Interviewer: How does the starting design, a 70-residue minibinder, sit on its target, a phosphate/phosphite/phosphonate ABC transporter substrate-binding protein from Flavobacteriales?

Target: MKYIIISFLLSVLFIFQGTTHAQNLVPVESTIEHADKLRPCLLVYVDPEPKTLKKAWRDFLKEKYDFKLKGIGFLSNKDVLSAKKVTLPAISPNALDFYTEIVPDANGSQMKVFASYG

Starting design: MSKEEAKKAYEELSEKYKKLRAEGKEDEAEEVLVEMIELQIILLGKPGGFMDKVEEEERERKRKRKRKRK

Co-folded model of the target and the binder:
């Protein structure tokens, strides 16, 4: 009797964990429609919910690259976050507009990162 | 670091992240997540990556400006 109950609880935990792990944690090249254009982007699926991911991404970009990602807030919870006319030395010596789309996915968030020169 | 090396590093960090989450080590998992996100920025700048397409779009914009001056 006791082993049956313990086995059932362990089975429930195993099933729950086994169904939530993503196959798409590898960034791939994709496209996004932005400003009436189909633009190239990097697409990745990650586990955190959009609100958590947006905060972590904003804080990281501010700390590492000293720019502020706009579109996060109680009145401005946008799917496409932006930082205009910023310099990201790892990707370009020139100022560019940096964008990140973060939307809900079944297992967390879908994240698309792209940039343009204005 | 090459584009292939960065993709491999991301995959390795992704497995480490999953393991840390499953073990309930959330603080350690968030440190790995930040590193995974940084690798996306690095991938943007590698040869054959996303920025090659962005640079091509900017060259096309410059050609259109030159035509208008004529």
């Amino acid at each position: 009797m006791k082993y049956i109950i313990i086995s059932f609880l362990l089975s429930v935990l195993f099933i729950f964990q086994g169904t939530t792990h993503a196959q798409n944690l590898v960034p791939v090249e994709s496209t996004i429609e932005h400003a009436d254009k189909l633009r190239p982007c990097l697409l990745v699926y990650v586990d955190p919910e959009p609100k958590t991911l947006k905060k972590a991404w904003r804080d990281f970009l501010k700390e590492k690259y000293d720019f502020k990602l706009k579109g996060i807030g109680f009145l401005s919870n946008k799917d496409v976050l932006s930082a205009k006319k910023v310099t990201l030395p790892a990707i370009s010596p020139n100022a560019l507009d940096f964008y990140t789309e973060i939307v809900p996915d079944a297992n967390g968030s879908q994240m698309k990162v792209f940039a343009s020169y204005g | 670091m090459s584009k292939e090396e960065a993709k491999k590093a991301y995959e390795e960090l992704s497995e480490k992240y999953k393991k840390l989450r499953a073990e309930g080590k959330e603080d350690e998992a968030e440190e790995v997540l930040v590193e995974m996100i940084e690798l996306q920025i690095i991938l943007l700048g590698k040869p054959g990556g996303f920025m090659d397409k962005v640079e091509e779009e900017e060259r096309e914009r410059k050609r259109k400006r030159k035509r208008k001056r004529k």

Designer: It uses three helices. Helix 1 lies against target L25 and D47, helix 2 covers a hydrophobic patch including target L42, W57 and F60, and helix 3 reaches target P40, I91 and Y117. The structures are computed, so every effect on binding is a prediction rather than a measurement. This design is the first incumbent, the running best on which each variant is built.

Interviewer: What does E55→K do in the binder?

Designer: It is predicted to weaken binding greatly. E55, on helix 3, rests against target Y117 and hydrogen-bonds to it. With lysine, which cannot accept a hydrogen bond through its charged side chain, the binder has no reliable placement.

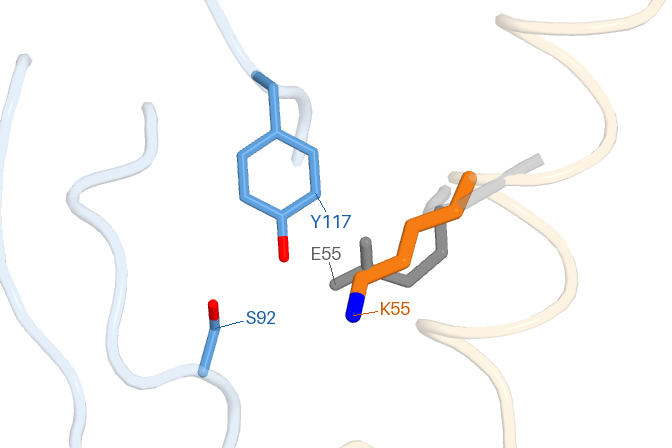
E55→K, with the old side chain gray, the new one orange, and target S92 and Y117 blue. These views use one predicted model apiece and draw its polar contacts as dashes; the discussion ignores those that don't recur across predictions.

Interviewer: And E55→L?

Designer: That is predicted to be deleterious too, though less so, and the binder's position is uncertain. Leucine offers a nonpolar surface but no polar group, so both variants suggest that the hydrogen bond to target Y117 matters.

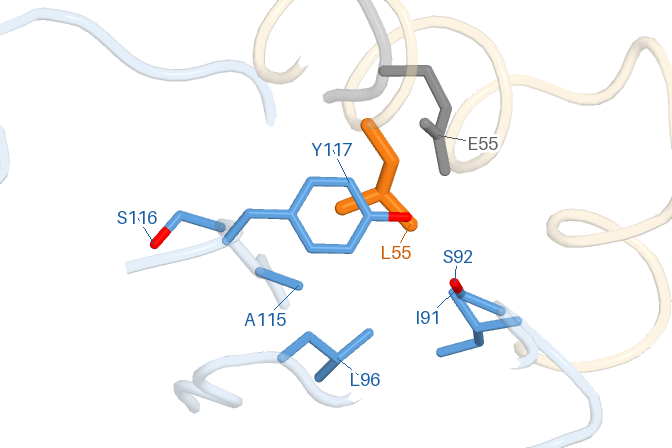
E55→L among target residues including I91, S92 and Y117.

Interviewer: What about G45→L?

Designer: Binding is predicted to weaken sharply. This helix 2 glycine only grazes target A90 and I91, and the variant cannot be placed with confidence. There may be no room for leucine, or the backbone may need glycine's flexibility.

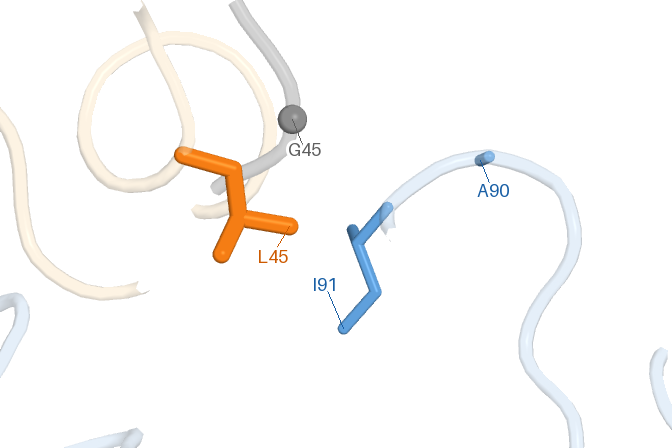
G45→L overlaid on the incumbent's pose, beside target A90 and I91.

Interviewer: How does L33→Y fare?

Designer: It is predicted to be strongly deleterious. L33, on helix 2, sits against target P48, whereas tyrosine yields no dependable complex. Its larger ring and polar tip may suit that nonpolar contact poorly.

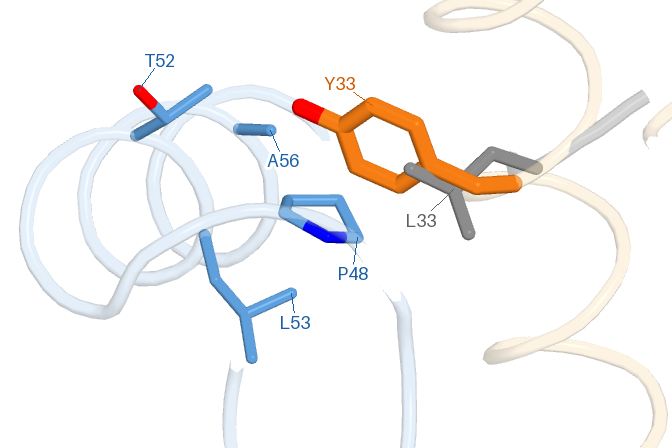
L33→Y with target P48, T52, L53 and A56.

Interviewer: What happens with Y10→A?

Designer: The change is predicted to weaken binding. Y10 leans on target L25, and without the ring the binding arrangement is unresolved. Alanine probably leaves helix 1 too little surface to rest on the target.

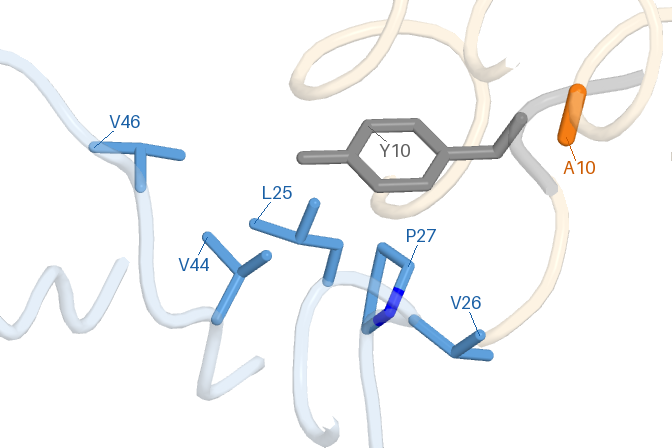
Y10→A overlaid on the incumbent's pose, near target L25, P27 and V44.

Interviewer: And M51→L?

Designer: It is predicted to be deleterious. M51, on helix 3, touches target I91, while the variant has no trustworthy fit. Both side chains are hydrophobic, so methionine's longer, unbranched shape may be what counts.

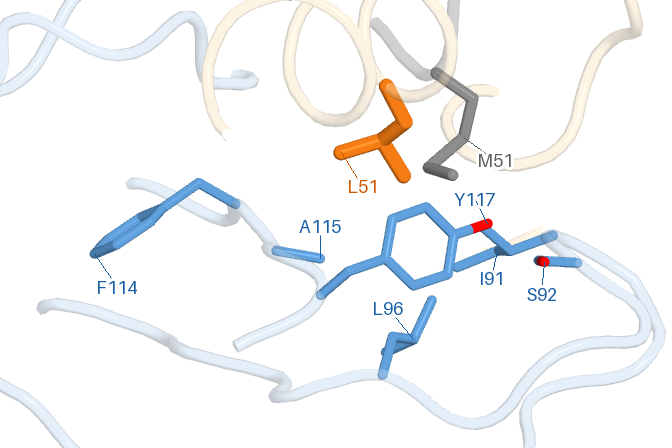
M51→L among target residues including I91, L96 and A115.

Interviewer: What comes of R61→K?

Designer: It is predicted to be neutral, so the incumbent stays. R61, on helix 3, just brushes target Y117 and G118, and lysine makes no lasting contact. The binder shifts: its F50 gains contact with target I91 and a backbone hydrogen bond to target A115, which its M51 also meets. Binder K53 leaves target P40, while target Y117 loses binder V54 and the hydrogen bond from binder E55. These gains and losses may cancel.

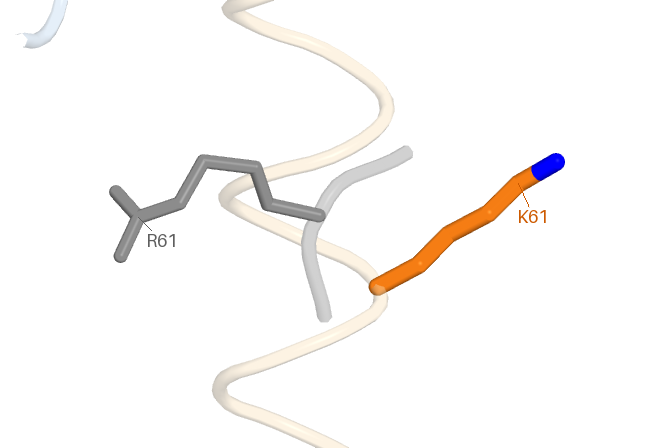
R61→K, with the old binder overlaid on the new pose.

Interviewer: What about E38→K?

Designer: This is predicted to weaken binding severely. E38, on helix 2, lies against target F60 and forms a salt bridge with target K64. The variant finds no clear seat, plausibly because two positive charges would now face each other.

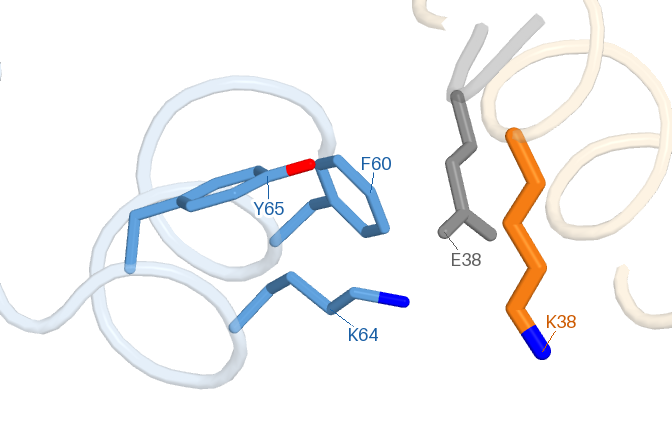
E38→K overlaid on the incumbent's pose, with target F60, K64 and Y65.

Interviewer: And I41→R?

Designer: Its effect is predicted to be highly deleterious. I41, on helix 2, contacts target W57, and with arginine no convincing complex emerges. Burying a charge among hydrophobic side chains is probably too costly.

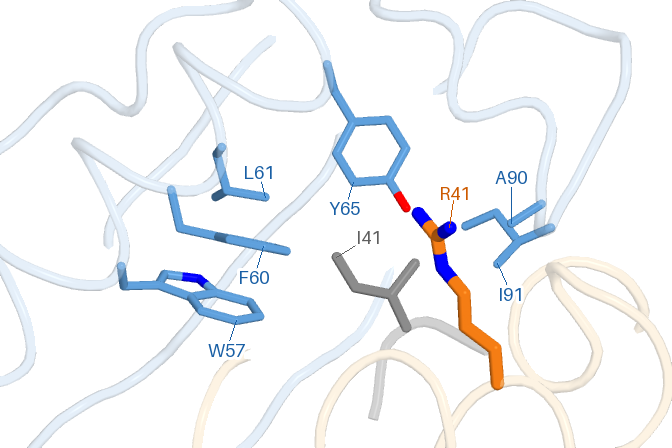
I41→R overlaid on the incumbent's pose, near target W57, F60 and Y65.

Interviewer: How does E57→M compare?

Designer: It is predicted to weaken binding. E57, on helix 3, makes a salt bridge with target K37. Uncharged methionine cannot replace that pairing, which may be why the binder's placement becomes doubtful.

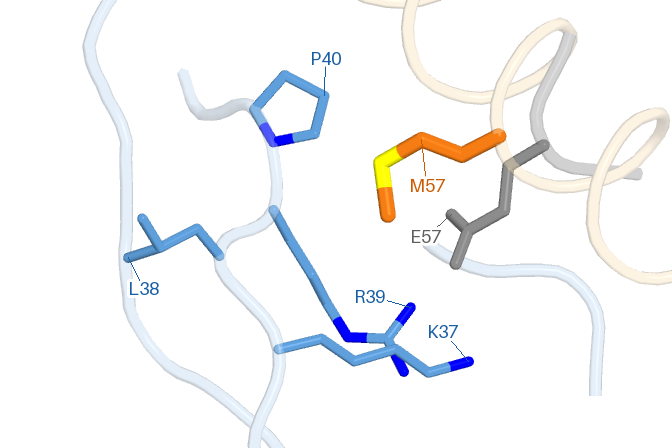
E57→M beside target K37, L38, R39 and P40.

Interviewer: What does E58→I do?

Designer: The change is predicted to be deleterious. E58, on helix 3, rests on target Y117, and the variant has no settled orientation. Isoleucine could also lie against a ring, so the contacts do not explain this result.

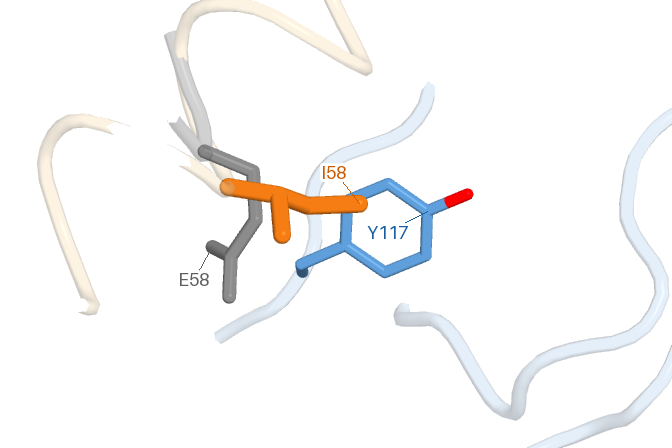
E58→I overlaid on the incumbent's pose, beside target Y117.

Interviewer: And L43→D?

Designer: Binding is predicted to weaken. L43, on helix 2, meets target P27, while aspartate leaves the interface undefined. A short, charged side chain is probably a poor partner for proline's nonpolar ring.

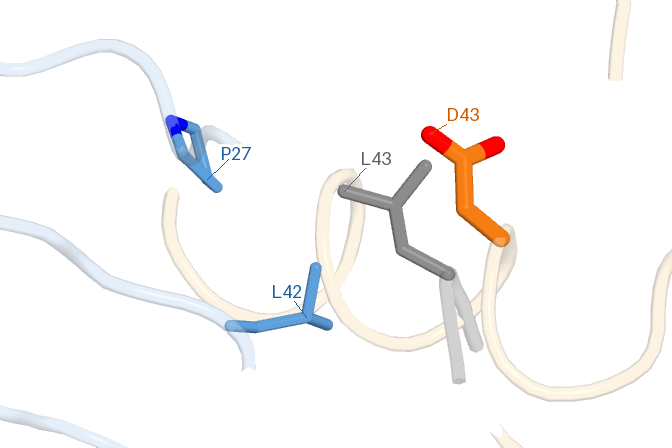
L43→D overlaid on the incumbent's pose, with target P27 and L42.

Interviewer: What happens with R61→N?

Designer: It is predicted to be neutral and is not kept. The binder shifts, and asparagine holds no steady contact where arginine had only faint ones. As with lysine, the result suggests that this position contributes little.

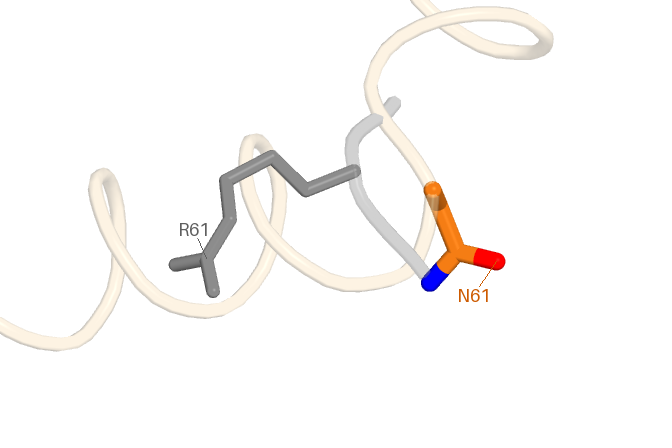
R61→N, with the old binder overlaid on the new pose.

Interviewer: What about I37→F?

Designer: It is predicted to strengthen binding greatly. I37, on helix 2, contacts target W57, whereas phenylalanine reaches target L53, A56, W57 and F60. The broad ring probably fills this hydrophobic, aromatic patch more completely. Binder Q40 also gains target M111, while binder I41 loses target W57. This variant becomes the incumbent.

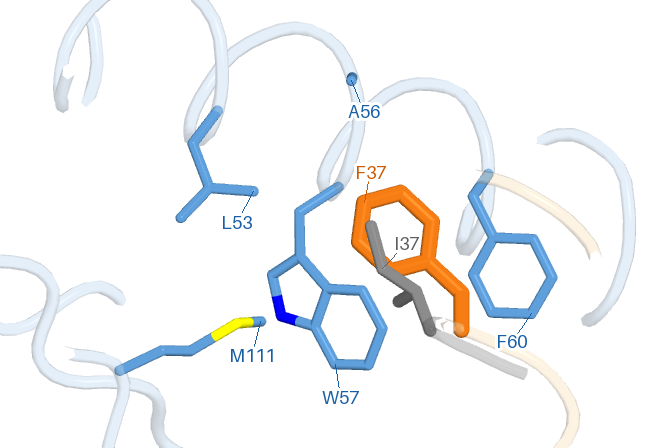
I37→F with target L53, A56, W57, F60 and M111.

Interviewer: On that background, what does Q40→R do?

Designer: It is predicted to be strongly deleterious. Q40, on helix 2, lies against target L42, V44 and M111, and arginine keeps only the latter two. Binder I41 regains target W57, but binder K18 loses target D47. This nonpolar site seems to accept a neutral amide more readily than a longer, charged group.

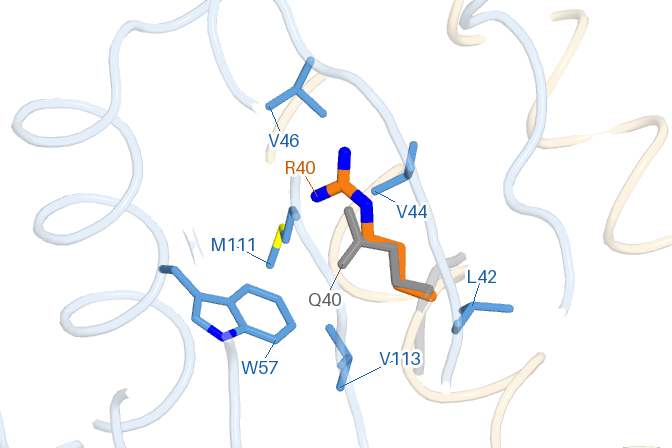
Q40→R among target residues including L42, V44 and M111.

Interviewer: And S14→A?

Designer: The effect is predicted to be neutral, so serine stays. In the incumbent, this helix 1 serine has no consistent partner, and alanine merely skims target L25. Binder Q40 loses target V44, apparently at little cost.

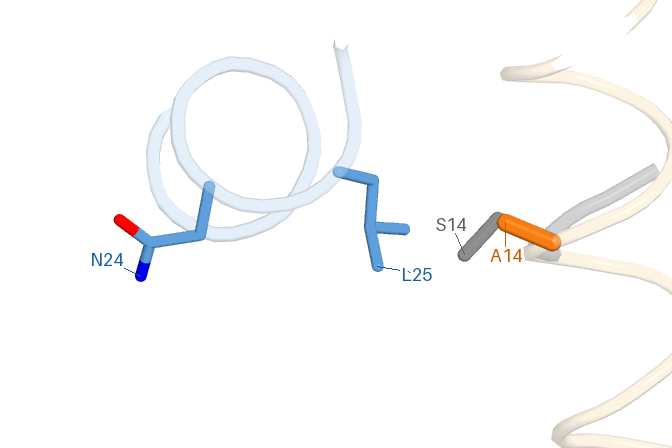
S14→A beside target N24 and L25.

Interviewer: How does L33→E fare?

Designer: It is predicted to weaken binding greatly. Leucine rests against target P48, but with glutamate the binder cannot be reliably positioned. Together with the tyrosine variant, this suggests a need for a nonpolar side chain of moderate size.

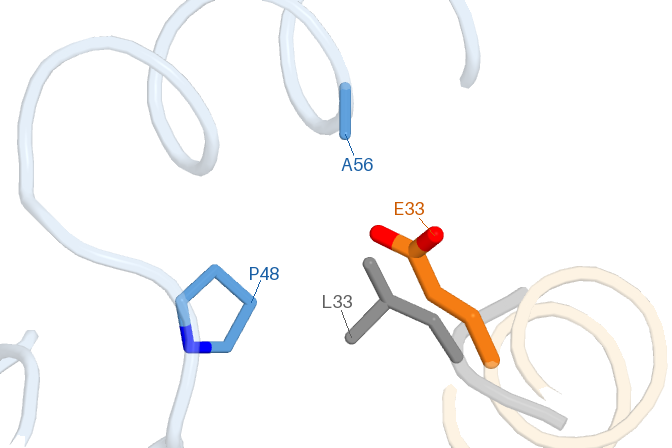
L33→E overlaid on the incumbent's pose, with target P48 and A56.

Interviewer: What comes of F50→I?

Designer: It is predicted to be beneficial. In the incumbent, F50 on helix 3 contacts target P40, C41, F114 and A115. Isoleucine keeps the first two and trades the others for target E29 and L42, so the smaller, branched side chain may nestle better against those strands. Binder I41 gains target L88, while binder E57 loses a salt bridge with target R39. The change is carried forward.

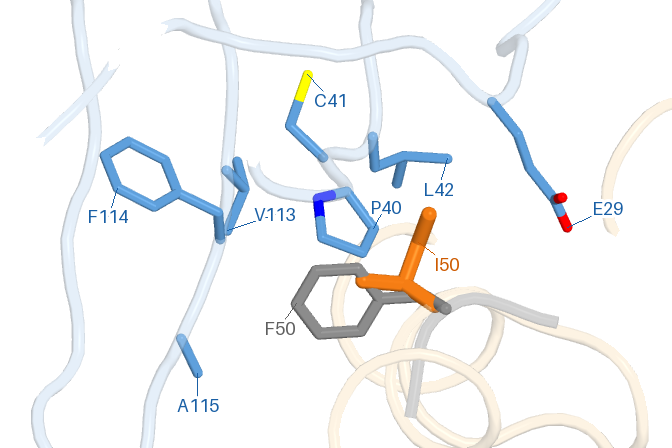
F50→I among target residues including E29, P40, C41, L42 and F114.

Interviewer: And E38→D?

Designer: That is predicted to be neutral, and the incumbent stands. Aspartate keeps both the contact with target F60 and the salt bridge with target K64, while binder Y10 gains a hydrogen bond to the backbone of target Y45. Set beside the lysine variant, this suggests that charge matters more than length here.

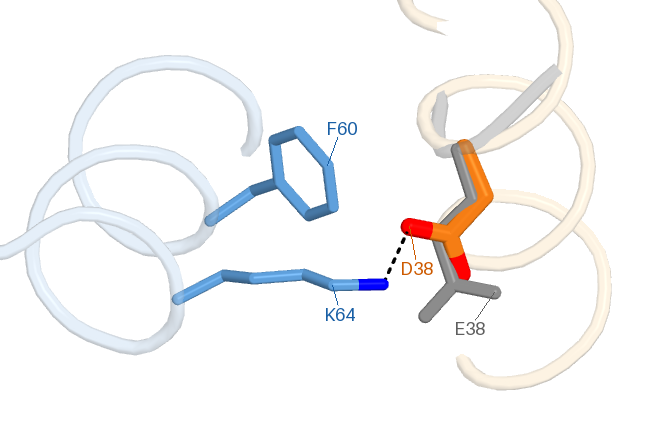
E38→D with target F60 and K64.

Interviewer: Which design is best overall?

Designer: I37→F/F50→I, which is predicted to bind far more strongly than the start and has a confidently modeled interface.

Final design: MSKEEAKKAYEELSEKYKKLRAEGKEDEAEEVLVEMFELQIILLGKPGGIMDKVEEEERERKRKRKRKRK

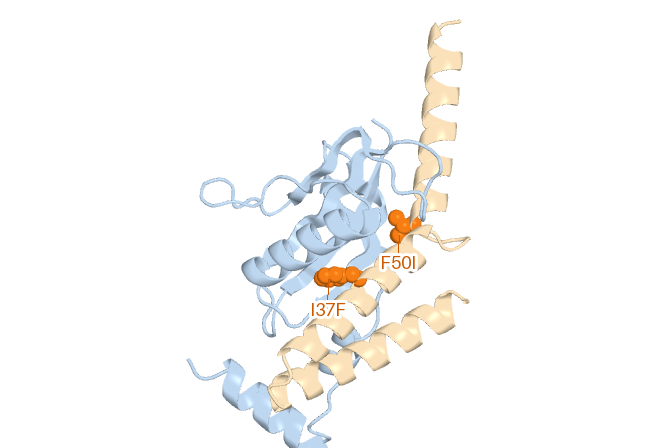
The final complex, with the target pale blue, the binder pale orange and the I37→F/F50→I side chains as orange spheres.

Interviewer: So what does this target want from a binder?

Designer: The predictions favor a hydrophobic face on helix 2, centered on a phenylalanine at 37 against target L53, A56, W57 and F60. Around it they favor aliphatic side chains at binder 33, 41 and 43, neutral glutamine at 40, glycine at 45, and either acidic residue at 38 to pair with target K64.

On helix 3, they favor isoleucine at 50 against target P40, C41 and L42, methionine at 51 against target I91, and glutamates at 55, 57 and 58, the first hydrogen-bonding to target Y117. On helix 1, they favor keeping the ring of Y10, which ends up against target P27 and V44. Binder positions 14 and 61 tolerate the changes tried.

They argue against bringing charge into helix 2's nonpolar contacts, reversing the charge at binder 38 or 55, and adding bulk at 33 or 45. Size has to suit each site: the modeled interface prefers phenylalanine over isoleucine at 37, and the reverse at 50.